Edits to a nanobody designed against a regulator of ribonuclease activity B domain-containing protein

The target was a regulator of ribonuclease activity B domain-containing protein from Burkholderiales.

Target sequence: MTVQAQSPVPREQLEQMFANITKQTKWDMSRPMLWGYFFTNKSRPPLEAAAKELSAQGYKVVNIYLSDKDKPNAPDLWWLHVERVEAHSVESLHSRNTELAAFAKRSRLGAYDGMDVGPVAAVNK

Starting nanobody, numbered sequentially along the chain: QVQLQESGGGLVQAGGSLRLTCALSERTSNIRVMGWFRQPPGKEREFVASLRWKGRTTHYTDSVKGRFTISRDNAENTLYLQMNSLKTEDTAVYYCAAERPFYSSLLINADYWGQGTQVTVSS

In silico complex, binder last:
């Protein structure tokens, strides 16, 4: 019916991700972790506006940057990287991905490009 | 189907340098993260470094920070691992890996693997 606000990551892949993190790391996923969220657009100004809105919602803006080009003629691709220290379950992360995909659509961004995760201590740069 | 081929391994003295290369057989828009693992003799394969293919985010295991640099060539479909100040503990088979899902910074769900290239660091 509606195609807006679909998560770019299927729930089953999030289940696998959490299982693999538990098996392959000593991270305690029940505690806050450093979650990164990524958006793309063909130009920078819509990402700057989105960054402002996300910052007002409690995200920290890490960077807005131009992707390196794979070919000389490749179109520009800009990235917005935001982060937040928080805990997620599979359920809450799936909801967040859906919400951020919807946000990207409302903001007319090219895409919500997903997330990554690491321990809070890695924030030392 | 994406194929990964490592090269650049060899024998090197401690303190020396090597650059590993991973060639992709073709470009695919659905690869999101690439990186390197290594398997030391008698140990399990361990994460070394990763790079978000279209972005700028990199991650390193603690034992290689400041010594190893992951990078890519914009034009060549090629991933690099520059290894400086090598130690005997860096001796391992090094594997290139790629992941289509973009929810992990550690290539936890890597879909594609290379055959490996041997790095041997002598004292």
């Amino acid at each position: 019916m509606t195609v807006q606000a679909q998560s770019p990551v299927p729930r089953e892949q999030l289940e696998q991700m959490f299982a693999n993190i538990t098996k392959q790391t000593k991270w305690d996923m029940s505690r806050p972790m450093l979650w990164g969220y990524f958006f793309t657009n063909k130009s920078r100004p819509p990402l700057e506006a989105a960054a402002k809105e996300l910052s007002a919602q409690g995200y920290k803006v890490v960077n807005i940057y131009l992707s390196d080009k794979d070919k000389p003629n490749a179109p520009d691709l800009w990235w917005l990287h935001v982060e937040r220290v928080e805990a997620h379950s599979v359920e809450s992360l799936h909801s967040r991905n859906t919400e951020l995909a919807a946000f990207a659509k409302r903001s007319r961004l090219g895409a919500y490009d997903g997330m990554d995760v690491g321990p809070v201590a890695a924030v030392n740069k | 189907q994406v194929q990964l081929q490592e090269s650049g391994g060899g024998l090197v003295q401690a303190g020396g340098s090597l650059r590993l290369t991973c060639a992709l057989s073709e470009r695919t828009s659905n690869i999101r993260v690439m990186g390197w693992f290594r398997q030391p003799p008698g140990k399990e394969r361990e994460f070394v470094a990763s790079l978000r293919w279209k972005g700028r985010t990199t991650h390193y295991t603690d034992s290689v920070k400041g010594r190893f640099t992951i990078s890519r060539d914009n034009a060549e479909n090629t991933l690099y691992l520059q290894m400086n100040s090598l130690k005997t503990e860096d001796t391992a088979v090094y594997y290139c890996a790629a992941e289509r899902p973009f929810y992990s910074s550690l290539l936890i769900n890597a879909d594609y693997w290379g055959q490996g290239t041997q790095v041997t660091v002598s004292s």

All structures and effects on binding were predicted computationally rather than measured.

(1) The first candidate carried glutamate in place of Ser105, in CDR3 of the starting nanobody. This parent had no reliable pose on the target, so the serine's partners were unknown. Computed binding went down, and the edit was discarded. The candidate could not be placed reliably either, leaving no structural explanation.

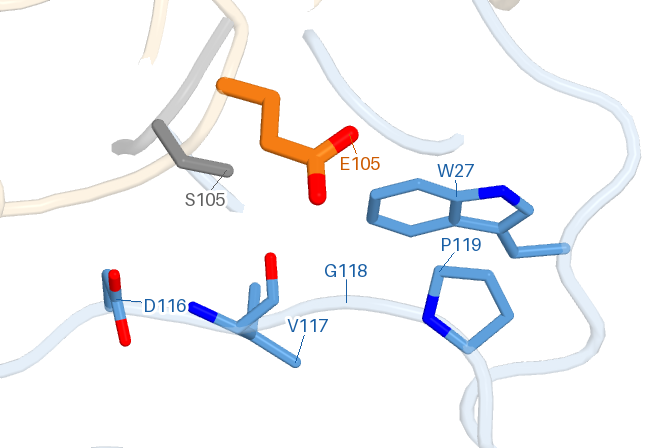
Glutamate (new, orange) in place of Ser105 (old, gray), with target Trp27 and Asp116 to Pro119 (blue). Only one of the repeated predictions is pictured each time, with dashes for its possible hydrogen bonds; the description keeps to bonds found in a majority of the models.

(2) Two CDR2 edits came together, arginine in place of Lys54 and proline in place of Thr57, neither old residue having assignable contacts. The pair was predicted to be deleterious and was dropped. The pose remained uncertain, and the effects of the two edits could not be separated.

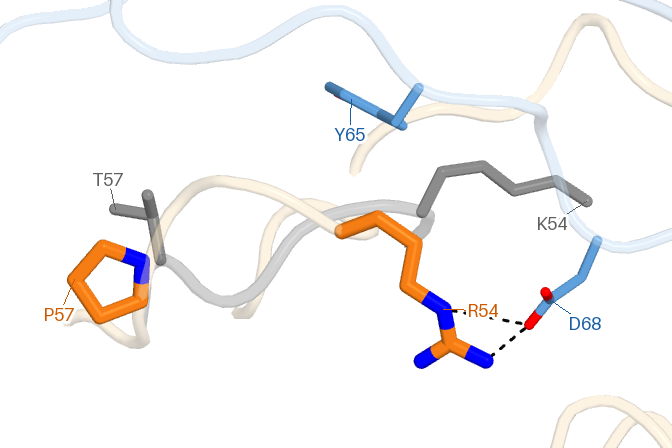
Arginine and proline in place of Lys54 and Thr57, with target Tyr65 and Asp68 and the parent overlaid on the candidate's pose.

(3) CDR3 received phenylalanine in place of Leu107 and serine in place of Ile108, whose partners were likewise unknown. Computed binding went up, and this candidate became the parent. A defined pose emerged, in which both new residues made backbone hydrogen bonds to target Asn20 and Ser108 rested against target Met17. An aromatic ring beside a small polar residue may have fitted this helical surface better than two branched hydrophobic side chains, though neither edit was tested alone.

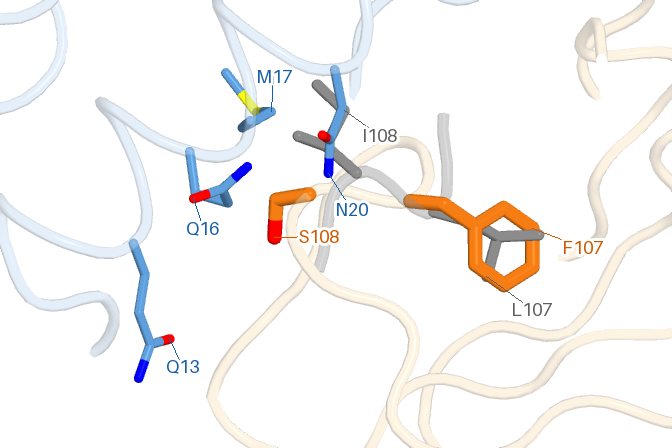
Phenylalanine and serine in place of Leu107 and Ile108, with target Met17 and Asn20 and the parent overlaid on the candidate's pose.

(4) Tryptophan was tried in place of Ser105, whose backbone was hydrogen-bonded to that of target Met115. The edit was predicted to be deleterious, so serine stayed. The nanobody no longer had a dependable pose, suggesting that such a close approach to the target strand left little room for an indole ring.

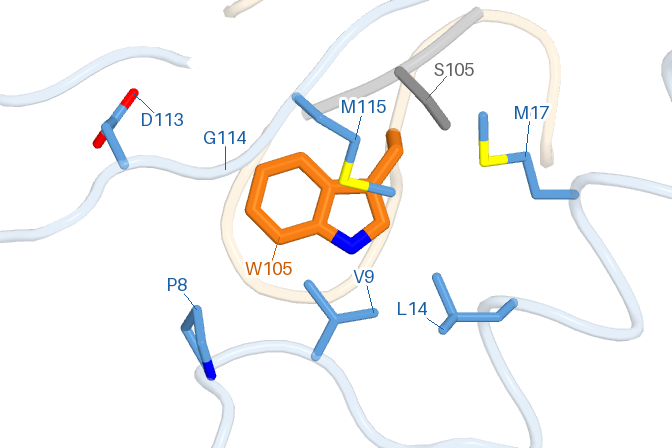
Tryptophan in place of Ser105, with target Val9, Met17 and Asp113 to Met115.

(5) In CDR1, lysine stood in place of Arg27, which had no persistent target contact. Computed binding was essentially unchanged, and the parent was retained. The lysine only grazed target Asp70, while binder Thr57 gained packing and a hydrogen bond with target His81. Exchanging one positive residue for another at the periphery probably mattered little.

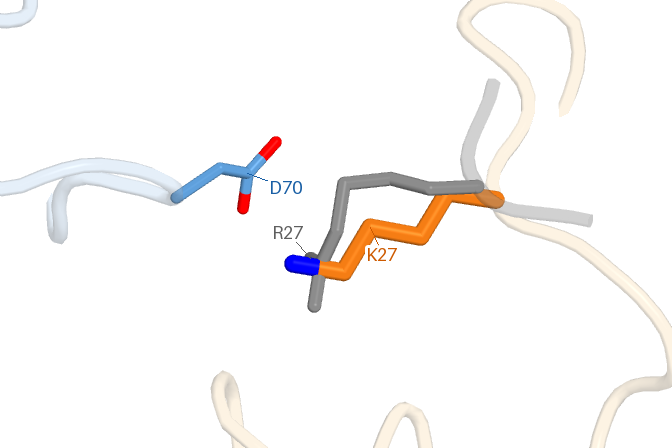
Lysine in place of Arg27, with target Asp70.

(6) Glutamate in place of Ser105 was tested again, now with the serine paired backbone to backbone with target Met115. Computed binding went down, and the edit was rejected. The pose became uncertain. Together with the tryptophan result, this suggested a need for a small side chain, with repulsion from the acidic target strand a possible further cost.

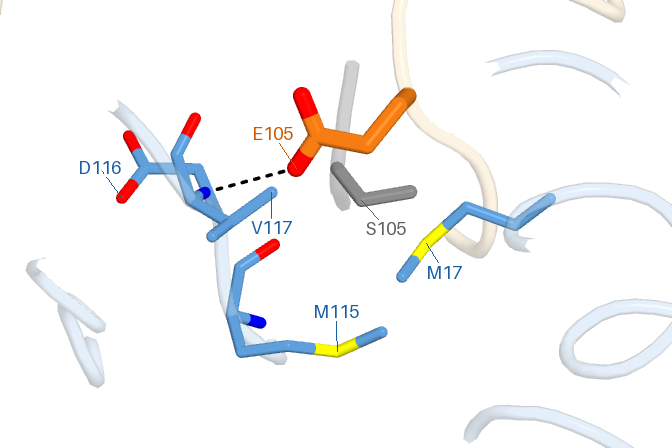
Glutamate in place of Ser105, with target Met17, Met115, Asp116 and Val117.

(7) This candidate had only arginine in place of Lys54, a CDR2 residue that made a backbone hydrogen bond to target Ser67 and lay against target Trp79. The exchange was predicted to be deleterious and was not kept. No trustworthy pose remained. Since the charge was preserved, the broader guanidinium group may have been the difficulty.

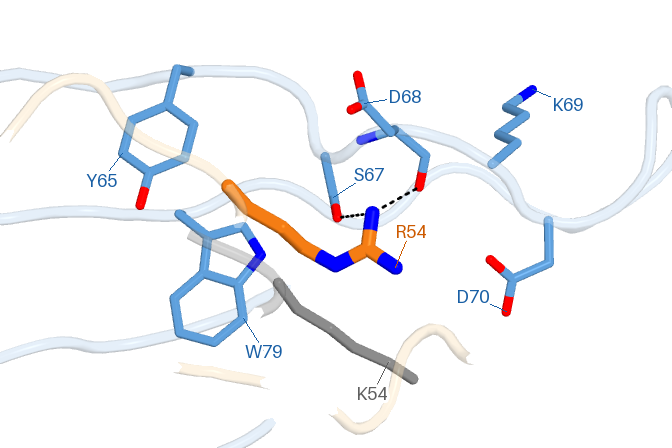
Arginine in place of Lys54, with target Ser67, Asp68, Asp70 and Trp79.

(8) Arginine was introduced in place of Phe107, which linked CDR3 to target Asn20 through a backbone hydrogen bond. Computed binding went down, and phenylalanine was retained. The candidate could not be positioned with confidence. Arginine offers the same backbone groups, so the loss probably arose from presenting a flexible, charged side chain to a partly hydrophobic helix face.

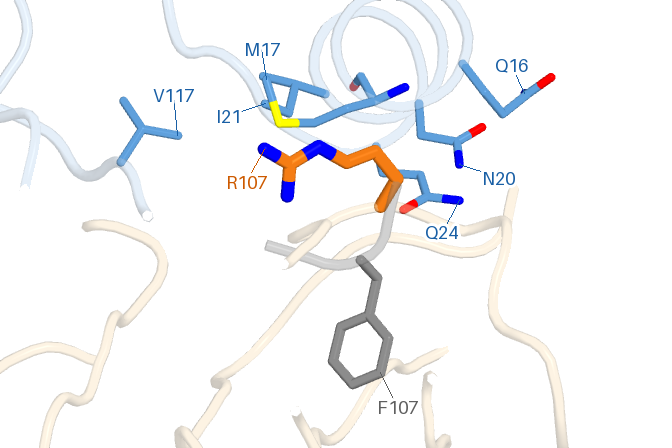
Arginine in place of Phe107, with target Met17, Asn20, Ile21 and Gln24 and the candidate overlaid on the parent's pose.

(9) Histidine went in place of Arg52, a CDR2 residue that touched target Phe38 and held target Asp113 through a salt bridge and a hydrogen bond to its backbone. Predicted to be beneficial, the edit was carried forward. His52 kept the Phe38 contact, binder Arg32 gained hydrogen bonds to the backbones of target Asp113 and Met115, and binder Ser29 gained a backbone hydrogen bond to target Asp70. Binder Lys54, Thr57 and His59 lost contacts with target Ser67, Phe38 and Asp116, respectively. The compact ring may have suited Phe38 while giving Arg32 access to the strand.

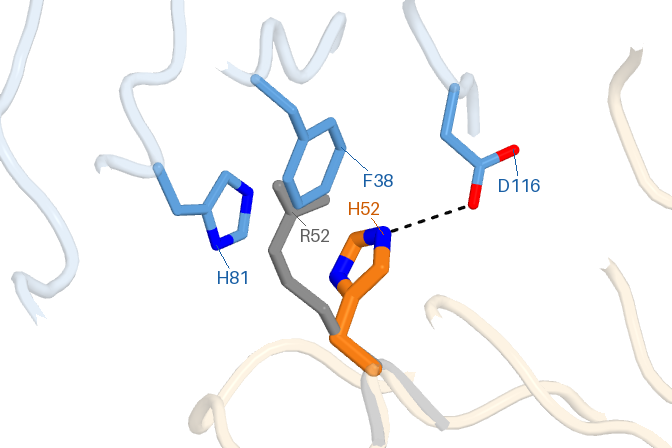
Histidine in place of Arg52, with target Phe38, His81 and Asp116 and the parent overlaid on the candidate's pose.

(10) The next edit put proline in place of Arg56, a CDR2 residue without a stable target partner. Computed binding went up, giving a new parent. Pro56 packed against target Val62, while binder His59 lost its contact with target Val117. The nonpolar ring plausibly suited the valine and may also have stiffened the loop.

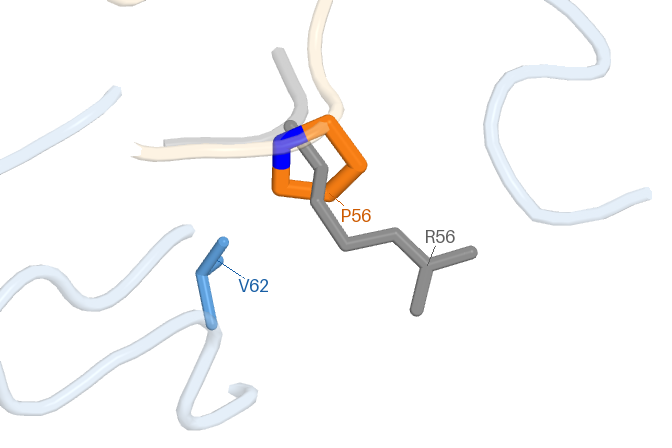
Proline in place of Arg56, with target Val62.

(11) Glutamate was tested in place of Arg27, which now brushed target Lys69 and Asp70. This charge reversal in CDR1 was predicted to be neutral and was not adopted. Glu27 made no lasting contact. As with lysine, the position seemed too peripheral for its side chain to matter much.

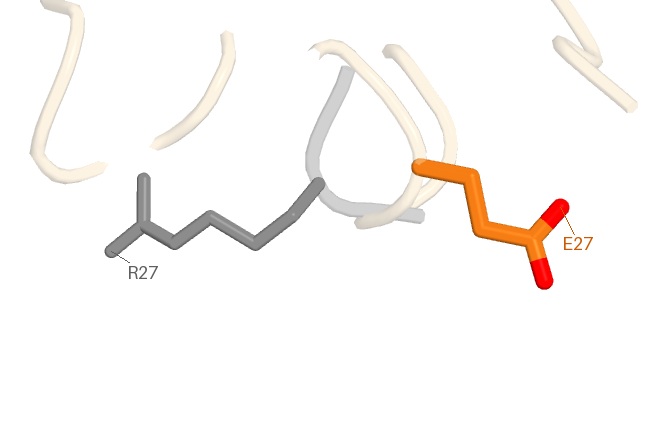
Glutamate in place of Arg27, with the parent overlaid on the candidate's pose and no target residue near enough to draw.

(12) Leucine was put in place of Lys54, which in this parent had a backbone hydrogen bond to Asn63, packing with Tyr65 and a salt bridge to Asp68 of the target. Computed binding went down sharply, and lysine stayed. Leu54 lay against Asp68 and paired with its backbone, but the earlier interactions were gone, as was the bond from binder Arg32 to the target Asp113 backbone. Given the arginine result, this acidic loop probably favored both the charge and the slender shape of lysine.

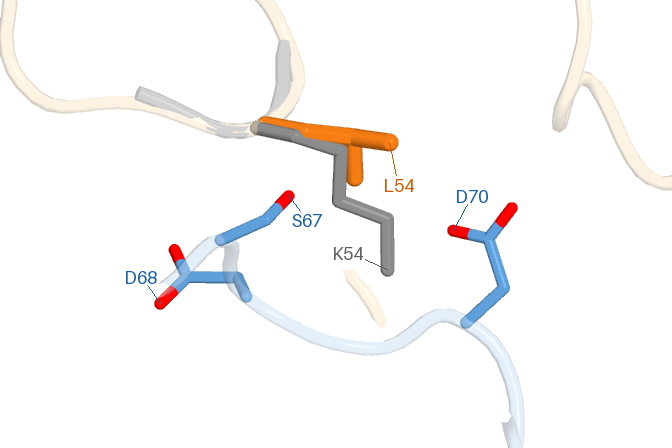
Leucine in place of Lys54, with target Ser67, Asp68 and Asp70 and the parent overlaid on the candidate's pose.

(13) In CDR3, isoleucine stood in place of Leu106, which did not consistently touch the target. The edit was predicted to be beneficial and was kept. Ile106 had no regular partner either, but binder Tyr103 gained packing against target Asp113 and Gly114. The effect was probably indirect, with the β-branched side chain adjusting the loop's shape.

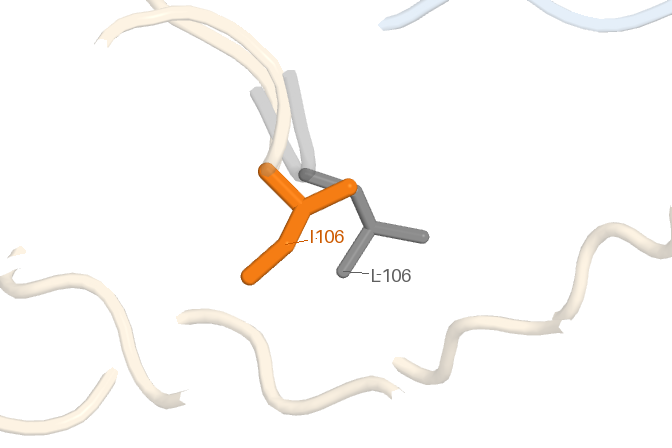
Isoleucine in place of Leu106, with no target residue near enough to draw.

(14) Leucine was tried in place of Tyr103, a CDR3 residue lying against target Pro8, Asp113 and Gly114. Computed binding went down, leaving the parent unchanged. Leu103 touched target Val9 instead. Binder Ser105 shifted its packing from target Asp116 to Met17, and binder His59 lost contact with target Gly118. Leucine was perhaps too short to span the target's N-terminal loop and strand as tyrosine had.

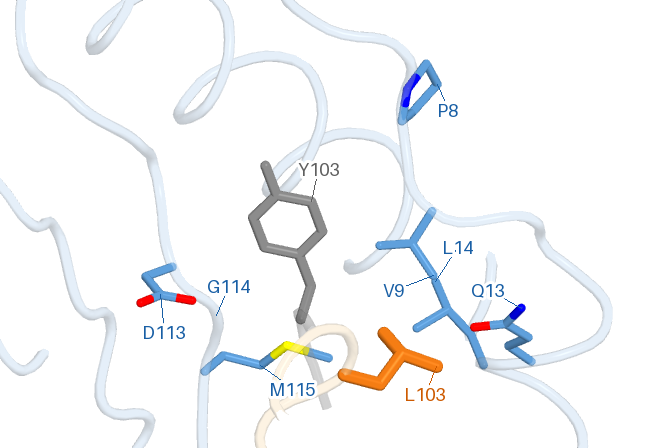
Leucine in place of Tyr103, with target Pro8, Val9, Asp113 and Gly114.

(15) This candidate combined valine in place of Ser29 in CDR1 with arginine in place of Pro101 and asparagine in place of Ser104 in CDR3. Ser29 had skimmed target Asp70, Pro101 had no stable partner, and Ser104 had hydrogen-bonded to target Gln13. The combination was predicted to be beneficial, and all three edits were kept. Asn104 packed against target Met17, whereas Val29 and Arg101 made no sustained contact. Binder Tyr103 lost its packing with target Asp113 and Gly114, as did binder Ser105 with target Asp116. These contacts did not clearly explain the gain, and no single edit could be credited.

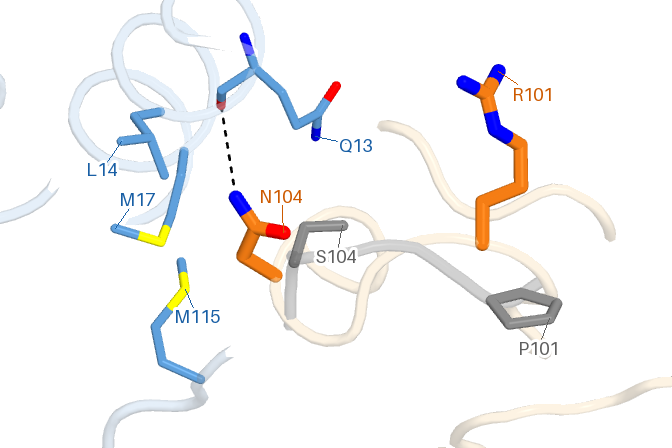
Arginine and asparagine in place of Pro101 and Ser104, with target Gln13, Met17 and Met115 and the parent overlaid on the candidate's pose.

Candidate 15 was the best overall, with a confidently modelled interface and computed binding far above that of the starting nanobody. It had acquired Val29, His52, Pro56, Arg101, Asn104, Ile106, Phe107 and Ser108.

Final sequence: QVQLQESGGGLVQAGGSLRLTCALSERTVNIRVMGWFRQPPGKEREFVASLHWKGPTTHYTDSVKGRFTISRDNAENTLYLQMNSLKTEDTAVYYCAAERRFYNSIFSNADYWGQGTQVTVSS

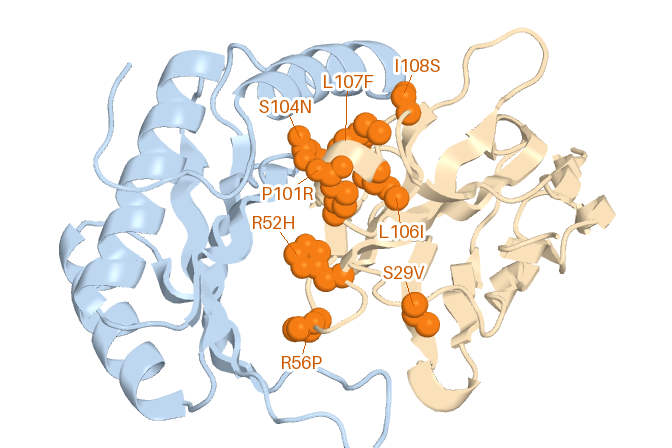
The final complex, with the target pale blue, the nanobody pale orange and side chains differing from the start as orange spheres.

Along the target's helix and adjoining loops, the predictions favored a CDR3 mixing aromatic and small polar residues. Binder Phe107 lay against target Asn20, Ile21, Thr25 and Trp27, with framework Phe47 sharing the last two, and binder Phe102 covered target Val9, Pro10 and Gln13. Binder Asn104 met target Met17, while Ser105 and Ser108 hydrogen-bonded to target Gln13 and Gln24, respectively. Isoleucine was preferred to leucine at binder position 106, apparently as support for the loop.

On the target's strands and acidic loop, the favored design offered positive charges, hydrogen-bond donors and compact rings. Binder Arg32, Lys54 and framework Arg72 formed salt bridges with target Asp113, Asp70 and Asp68, respectively, and binder Tyr103 hydrogen-bonded to Asp113. Binder His52 and His59 hydrogen-bonded to target Asp116, His52 and Thr57 contacted target Phe38, and Pro56 now rested on target Tyr65.

The predictions disfavored a bulky or acidic residue at binder position 105, arginine at 107, leucine at 103, and arginine or especially leucine in place of Lys54. Position 27 tolerated either charge.